# A nanobody against a Mucilaginibacter stress responsive alpha/beta barrel protein

Target sequence: MITDAFVHNVFFWLKNPADTATFVEGVKGLANIKHLRDVHVGVPVPSDKPIIESSYHVSLLTIFNSVEDHDLYQVDPIHEDFLANYVKQYVERVMVTDSVDA

Starting nanobody (VHH): QVQLVESGGGLVQAGGSLRLSCAASGFTGSIDFLRWYRQAPGKEREWVAAIRVDRDATYYADSVKGRFTISRDNAKNTVYLQMNSLKPEDTAVYYCNVREWLDNRGVDSYWGQGTQVTVSA

The predicted pose of the binder on its target:
């Protein structure tokens, strides 16, 4: 069980789905930020079930030991470069969920 | 139109203090951080301090912890950087920065023009 965690989960819809591979390279660069506990970068599994959201193009799951570590991740120069060079250029829509232990 | 106006820089002796201000206006989206960065001649821009707006949490680079304090005035949309125990290594142009989320569509980052801080030995 993942415990003592701040979980930051992000789903990206791209302006042009053909840019998915390039955008994934940018997202993977975030793994270099030292405040992360763990990270997963994904693409949707295709599904026609209404309950399964699969219309996004890239998913990012980041796990932190605290809210402080998450905030430090957000201000890191690598994160700022990601926003400026990848999100602004490629992303049409984003959805974010933040959670802590129940 | 987004505007960021820094002030408060100057020349100061080592061990001295300065207080930087940044007046922010013209935002139409959600702001998550108010931040200070600096850039010394010939070096890359580095992060100095941040305040997370929704919970007033403050964060500092290791090189300034205990010497610098970030704060804000919600009524004036102004962010401050109180710099104490200044060292020659703190010499840089200091930039105010704001990130604005435009609903769920994206993010813009805005930079001030910068204010020079010079700390003499």
């Amino acid at each position: 069980m993942i415990t003592d965690a701040f979980v930051h989960n992000v789903f990206f819809w791209l302006k042009n789905p053909a840019d998915t591979a390039t955008f994934v390279e940018g997202v993977k660069g975030l793994a270099n930020i030292k405040h992360l506990r763990d990270v997963h970068v994904g693409v949707p599994v295709p599904s026609d079930k209404p309950i399964i959201e699969s219309s996004y193009h890239v998913s990012l799951l980041t796990i932190f030991n605290s809210v402080e570590d998450h905030d430090l991740y957000q201000v890191d120069p690598i994160h700022e470069d990601f926003l400026a060079n990848y999100v602004k250029q490629y992303v049409e829509r984003v959805m974010v969920t933040d959670s802590v232990d129940a | 139109q987004v505007q960021l106006v820094e002030s408060g820089g100057g020349l100061v002796q080592a061990g001295g203090s300065l207080r930087l201000s940044c007046a922010a206006s013209g935002f139409t989206g959600s702001i998550d951080f108010l931040r200070w960065y600096r850039q010394a001649p010939g070096k890359e821009r580095e992060w100095v301090a941040a305040i997370r707006v929704d919970r007033d949490a403050t964060y500092y680079a290791d090189s300034v912890k205990g010497r610098f304090t970030i704060s804000r005035d919600n009524a004036k949309n102004t962010v401050y950087l109180q710099m104490n125990s200044l060292k020659p290594e703190d010499t840089a142009v200091y930039y105010c920065n704001v990130r604005e989320w435009l609903d769920n569509r994206g993010v813009d980052s805005y930079w001030g023009q910068g204010t020079q801080v010079t700390v003499s030995a």

The site on this stress responsive alpha/beta barrel protein was mostly helical, with a strand along one edge. The nanobody's Phe33, Trp47 and Tyr59 covered the target helix bearing Asp71, Leu72 and Val75, and its Arg52 and Arg55 formed salt bridges with that aspartate. Binder Arg35 paired with target Glu80, while the CDR3 loop ran past the target's Leu83 and Lys88 to reach the strand at Val94.

Residues are numbered sequentially along each chain, not by an antibody scheme. All structures and effects on binding were computed, and none was measured.

## CDR3, from the strand to the helices

The first design had lysine in place of the binder's Asn104, whose backbone formed a hydrogen bond with that of target Val94. Predicted binding was about the same, so the starting nanobody remained the current lead. Lysine kept the bond, presumably because a pairing between main chains need not depend on the side chain.

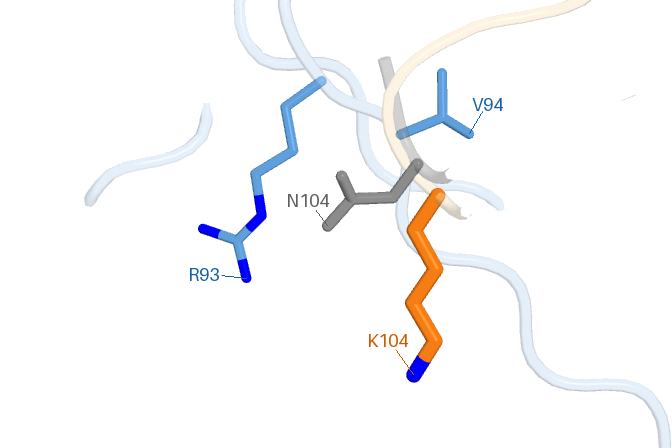
Lysine (orange) in place of binder Asn104 (gray), with target Arg93 and Val94 in blue. The close-ups each come from a single predicted structure, whose polar contacts are dashed; the description keeps to bonds found in a majority of the models.

Binder Arg99 made a hydrogen bond to target Gln74 and lay against target Leu83. Methionine in its place was computed to be neutral and was not kept. It rested on the target's Glu80 and Leu83, while binder Arg35 and Ser109 lost their polar links to that glutamate. Nonpolar contact may have offset those losses.

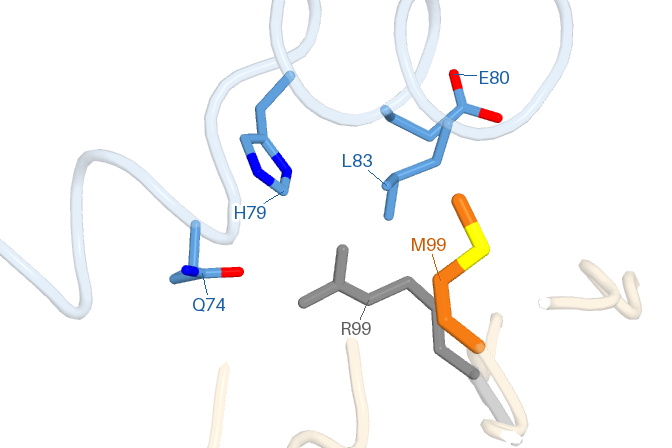
Methionine in place of binder Arg99, with target Gln74, His79, Glu80 and Leu83.

Next came lysine in place of binder Arg105, which only grazed the target's Val91, Glu92 and Arg93. The prediction hardly moved, and arginine stayed. Lysine was similarly loose against target Glu92 and Val94, suggesting that one long, positive side chain could stand in for another.

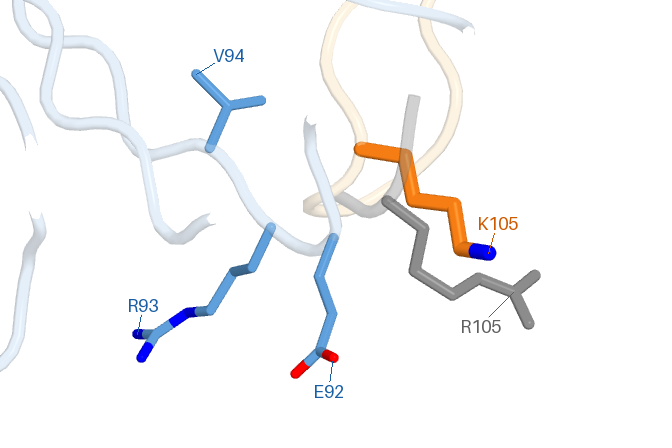
Lysine in place of binder Arg105, with target Glu92, Arg93 and Val94.

Leucine was tried in place of binder Gly106, which had no consistent contact with the target. This design was a better predicted binder and became the current lead. The leucine settled against the target's Leu83, Val87 and Lys88, and binder Asp108 also gained close contact with that lysine. The likely benefit was burial of a nonpolar patch, including the hydrocarbon stem of the lysine, that glycine had no side chain to cover.

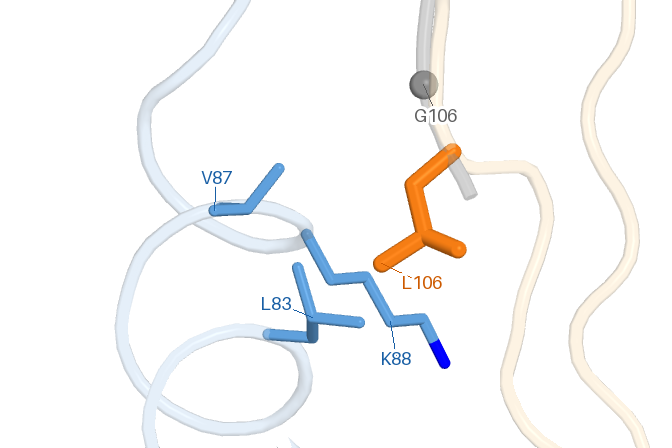
Leucine in place of binder Gly106, with target Leu83, Val87 and Lys88.

## The helix around target Asp71

In CDR1, binder Phe33 lay across the target's Asp71, Gln74 and Val75. Isoleucine in its place was computed to be unfavorable and was dropped. It reached only Val75. Binder Arg52 and Arg55 gained contact with the helix, but CDR3 lost links to target His79, Leu83 and Val94. A broad, flat ring probably spanned this surface better than a branched chain.

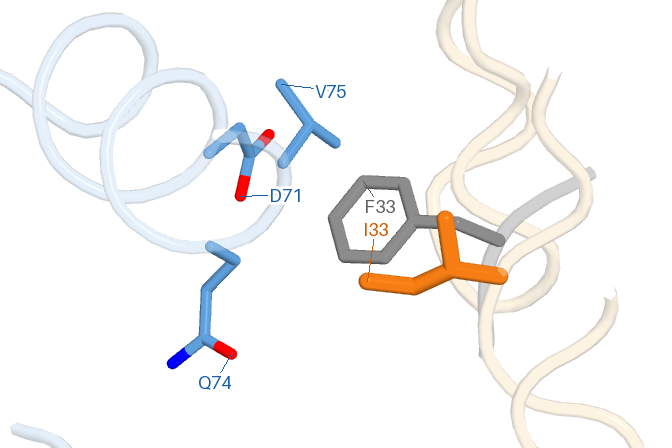
Isoleucine in place of binder Phe33, with target Asp71, Gln74 and Val75.

Another design carried threonine in place of binder Arg52, a CDR2 salt-bridge partner of target Asp71. It was predicted to bind about as well as the current lead, which stood. Threonine scarcely reached the aspartate, and hydrogen bonds from binder Arg99 and Ser109 were lost. The bridge seemed dispensable, perhaps because binder Arg55 paired with the same charge.

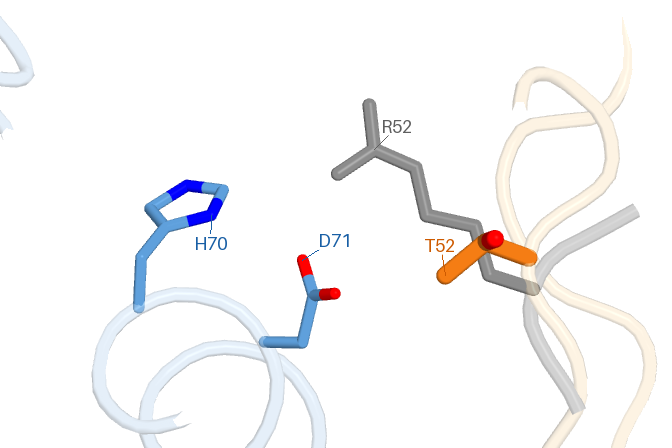
Threonine in place of binder Arg52, with target His70 and Asp71.

## CDR3 beside target Lys88 and the strand

Glycine was introduced in place of binder Val107, which in the current lead merely brushed target Lys88. The change was computed to be favorable and was carried forward with Leu106. The glycine backbone formed a hydrogen bond to that lysine, binder Arg99 gained a salt bridge with target Glu80, and binder Asn104 came against target Arg93. Some contact with target Gln74 and Val75 was lost. Glycine allows backbone angles that valine resists, so it may have let the loop seat more comfortably.

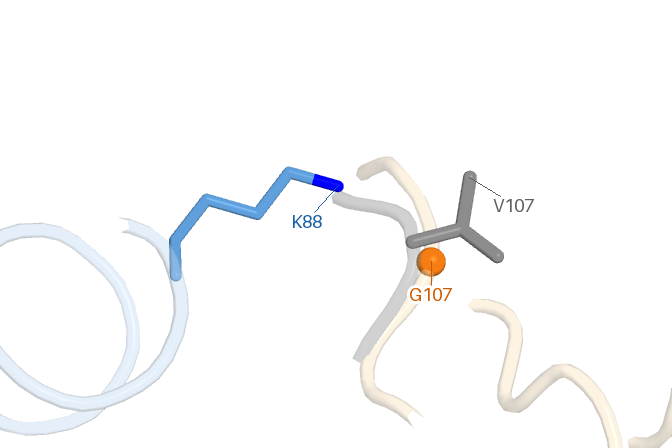
Glycine in place of binder Val107, with target Lys88.

Binder Leu102 had no regular partner on the target. With phenylalanine in its place, predicted binding was essentially unchanged, and leucine was retained. The ring found no partner either, which probably explained the indifference. Nearby, binder Trp101 met target Leu83 and binder Gly107 lost its hydrogen bond.

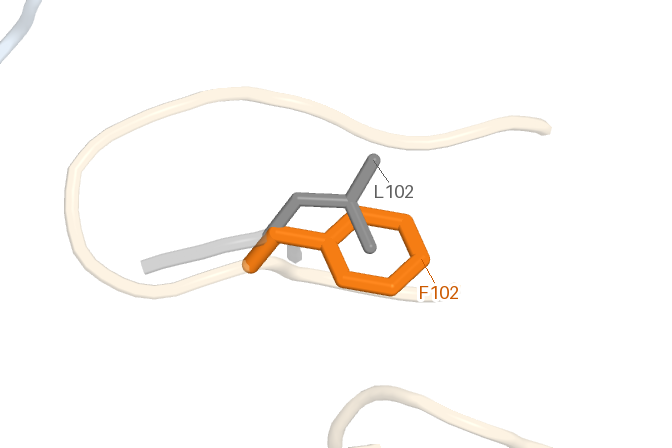
Phenylalanine in place of binder Leu102, with no target residue near enough to be drawn.

The next change was isoleucine in place of binder Leu106, which covered the target's Leu83, Val87 and Lys88 and now also bonded to the lysine through its backbone. The computed effect was neutral, leaving the current lead as it was. Isoleucine covered the same residues and binder Trp101 gained contact with target Leu83, although the backbone bonds from binder positions 106 and 107 disappeared. Nonpolar bulk appeared to matter more than where the chain branched.

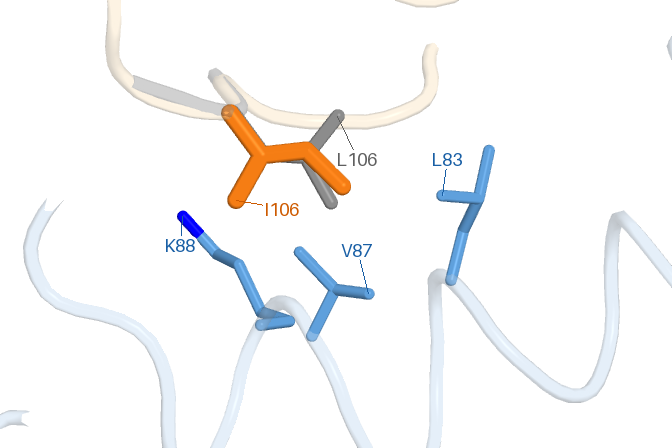
Isoleucine in place of binder Leu106, with target Leu83, Val87 and Lys88.

Phenylalanine was then put in place of binder Arg105, whose only contact was a faint one with target Glu92. The result was a poorer predicted binder, and it was set aside. The ring skimmed target Glu92 and Arg93, while binder Asn104 lost its contact with the latter. Since lysine had been tolerated, a positive charge near the glutamate may have helped, or a largely unburied ring may have been costly.

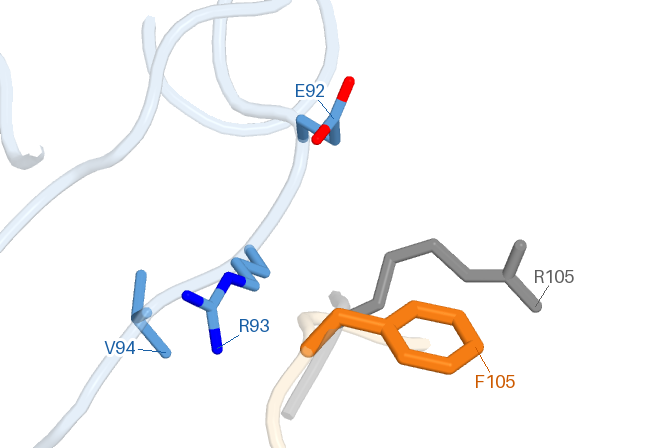
Phenylalanine in place of binder Arg105, with target Glu92, Arg93 and Val94.

Binder Trp101 made only glancing contact with target Val94. Tyrosine in its place was computed to be unfavorable, so tryptophan stayed. Tyrosine had no lasting target contact. Binder Asn104 lost its hold on the strand and binder Phe33 left target Gln74, while the binder's Arg35, Tyr37 and Trp47 gained contacts at target Leu72 and Val75. This suggested that the larger ring helped set the position of CDR3.

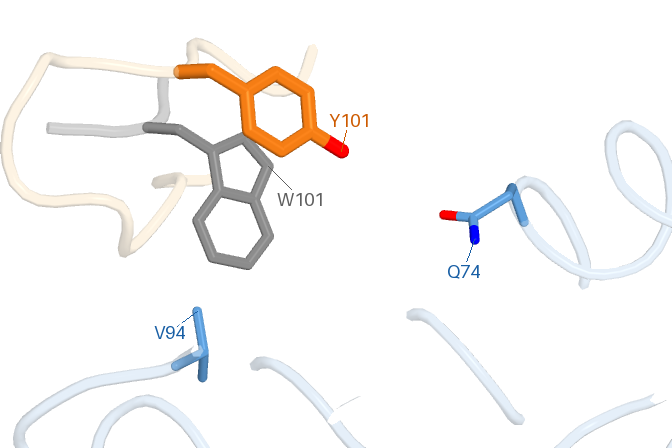
Tyrosine in place of binder Trp101, with target Gln74 and Val94.

## CDR1 and CDR2 along target Asp71 to Val75

In CDR2, valine was tested in place of binder Ala57, which lightly touched target Asp71. That made a poorer predicted binder, and the change was discarded. Valine had no stable contact of its own. The binder gained contacts at target Leu72 and Val75, but its Arg55 lost the salt bridge to target Asp71 and its Gly107 lost the bond to target Lys88. The added bulk may have disturbed how the loop sat.

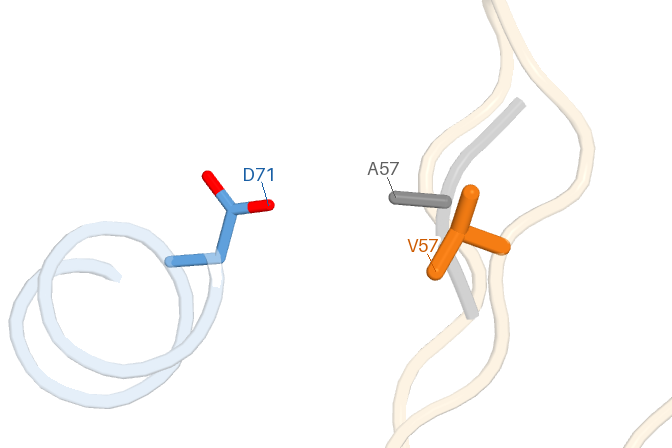
Valine in place of binder Ala57, with target Asp71.

The following design had asparagine in place of binder Phe33, the ring spanning target Asp71, Gln74 and Val75. Computed to be unfavorable, it did not displace the current lead. Asparagine only just reached Val75, and contacts elsewhere held. Together with the isoleucine result, this pointed to a need for the ring's broad surface, which neither smaller side chain supplied.

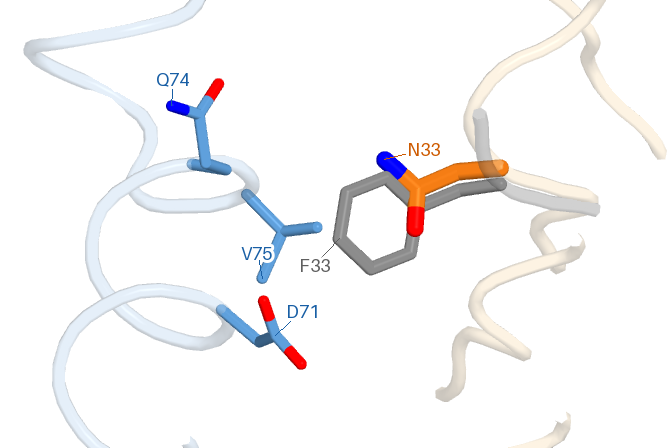
Asparagine in place of binder Phe33, with target Asp71, Gln74 and Val75.

Binder Tyr59 leaned on the target's Glu68, Asp71 and Leu72, with a hydrogen bond to the aspartate. Leucine in its place gave a better predicted binder, which became the current lead. Leucine gave up the hydrogen bond and the Glu68 contact but fitted against target Asp71, Leu72 and Val75, and binder Trp47 joined it on Leu72. A snugger nonpolar cluster probably outweighed a bond to an aspartate that already had arginine partners.

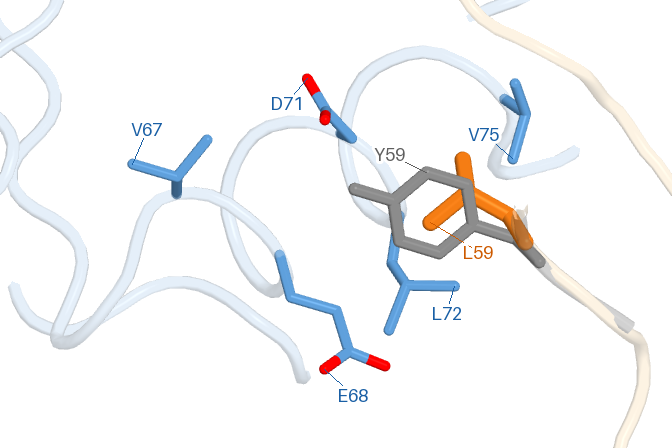
Leucine in place of binder Tyr59, with target Val67, Glu68, Asp71, Leu72 and Val75.

## CDR3 along target Leu83 to Val94

Tyrosine went in place of binder Arg105, still in marginal contact with target Glu92. This design was a far poorer predicted binder and was not kept. Tyrosine touched the glutamate just as faintly, so the contacts did not explain the drop. Across the variants, the position seemed to prefer a flexible, positive side chain to an aromatic one.

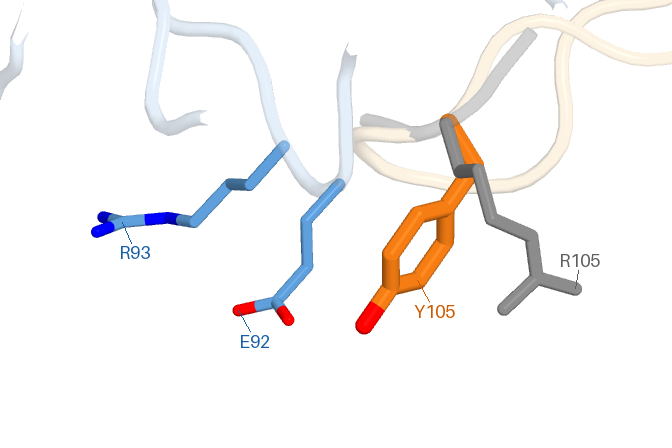
Tyrosine in place of binder Arg105, with target Glu92 and Arg93.

Methionine was examined in place of binder Trp101, which sat at the fringe of target Val94. The change was computed to be strongly unfavorable, and the current lead held. Methionine made no persistent target contact. Despite gains elsewhere along the helix, binder Leu59 lost target Val75, and binder Leu106 came away from target Lys88. As with tyrosine, the effects spread widely, consistent with tryptophan bracing the loop.

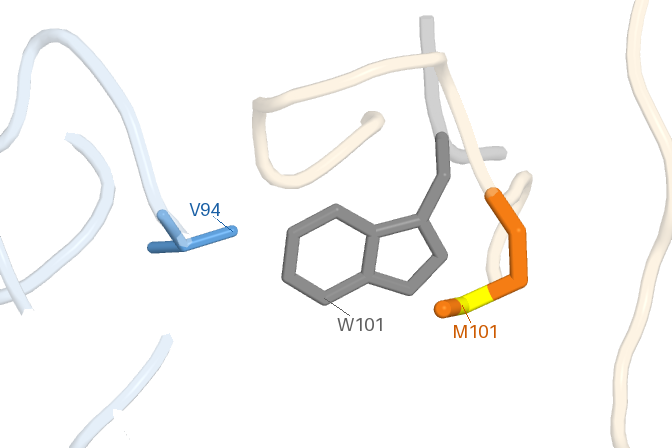
Methionine in place of binder Trp101, with target Val94.

Binder Leu106 still covered target Leu83, Val87 and Lys88, with its backbone bonded to the lysine. Threonine in its place produced a much poorer predicted binder, so leucine was kept. Threonine touched Val87 and Lys88 but missed Leu83, and the backbone bonds from binder positions 106 and 107 were lost. Isoleucine had shed those same bonds without penalty, making threonine's smaller size and polar hydroxyl the likelier cause.

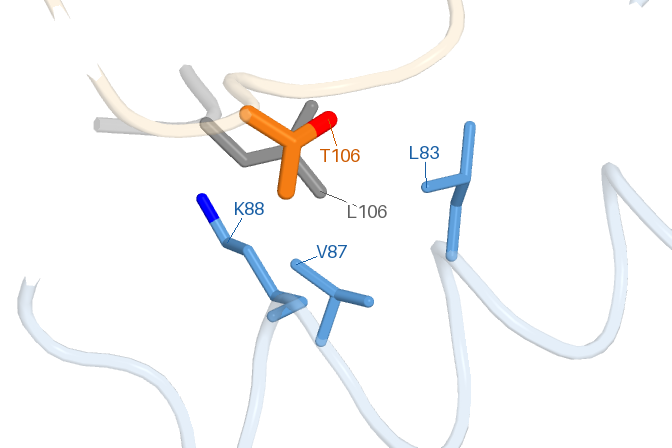
Threonine in place of binder Leu106, with target Leu83, Val87 and Lys88.

## The interface as a whole

The best design combined leucine in place of Tyr59, leucine in place of Gly106 and glycine in place of Val107. It was a far better predicted binder than the starting nanobody, and its interface was modelled with confidence.

Final nanobody: QVQLVESGGGLVQAGGSLRLSCAASGFTGSIDFLRWYRQAPGKEREWVAAIRVDRDATLYADSVKGRFTISRDNAKNTVYLQMNSLKPEDTAVYYCNVREWLDNRLGDSYWGQGTQVTVSA

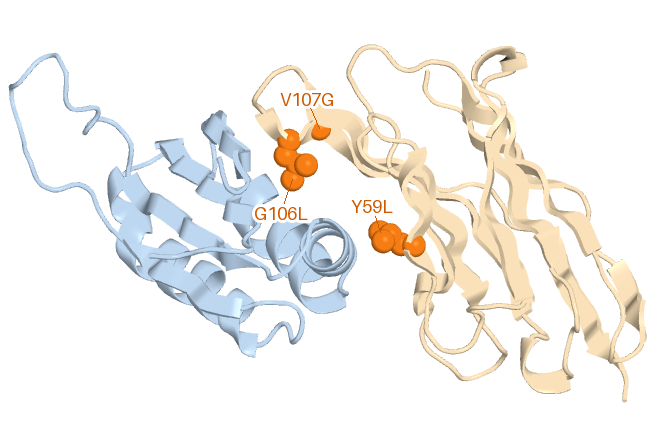
The whole final complex, with the target pale blue, the binder pale orange and the side chains that differ from the start as orange spheres.

The predictions favored nonpolar cover on the target's helices. The surface around target Leu72 and Val75 suited the binder's Phe33 ring and a leucine at position 59, beside framework Trp47. The patch at target Leu83, Val87 and Lys88 suited leucine or isoleucine at binder position 106, followed by glycine at 107.

Salt bridges bordered these patches, joining binder Arg52 and Arg55 to target Asp71, binder Arg35 and Arg99 to target Glu80, and binder Asp108 to target Lys88, though Arg52 and Arg99 were each replaceable when tested. At the strand, binder position 104 paired through its backbone with either asparagine or lysine present.

The predictions also favored keeping the binder's small Ala57, its large Trp101 and a positive residue at 105, although all of them hardly touched the target. The changes to avoid, by the same computations, were smaller side chains at binder positions 33 and 101, valine at 57, aromatic rings at 105 and a small or polar residue at 106.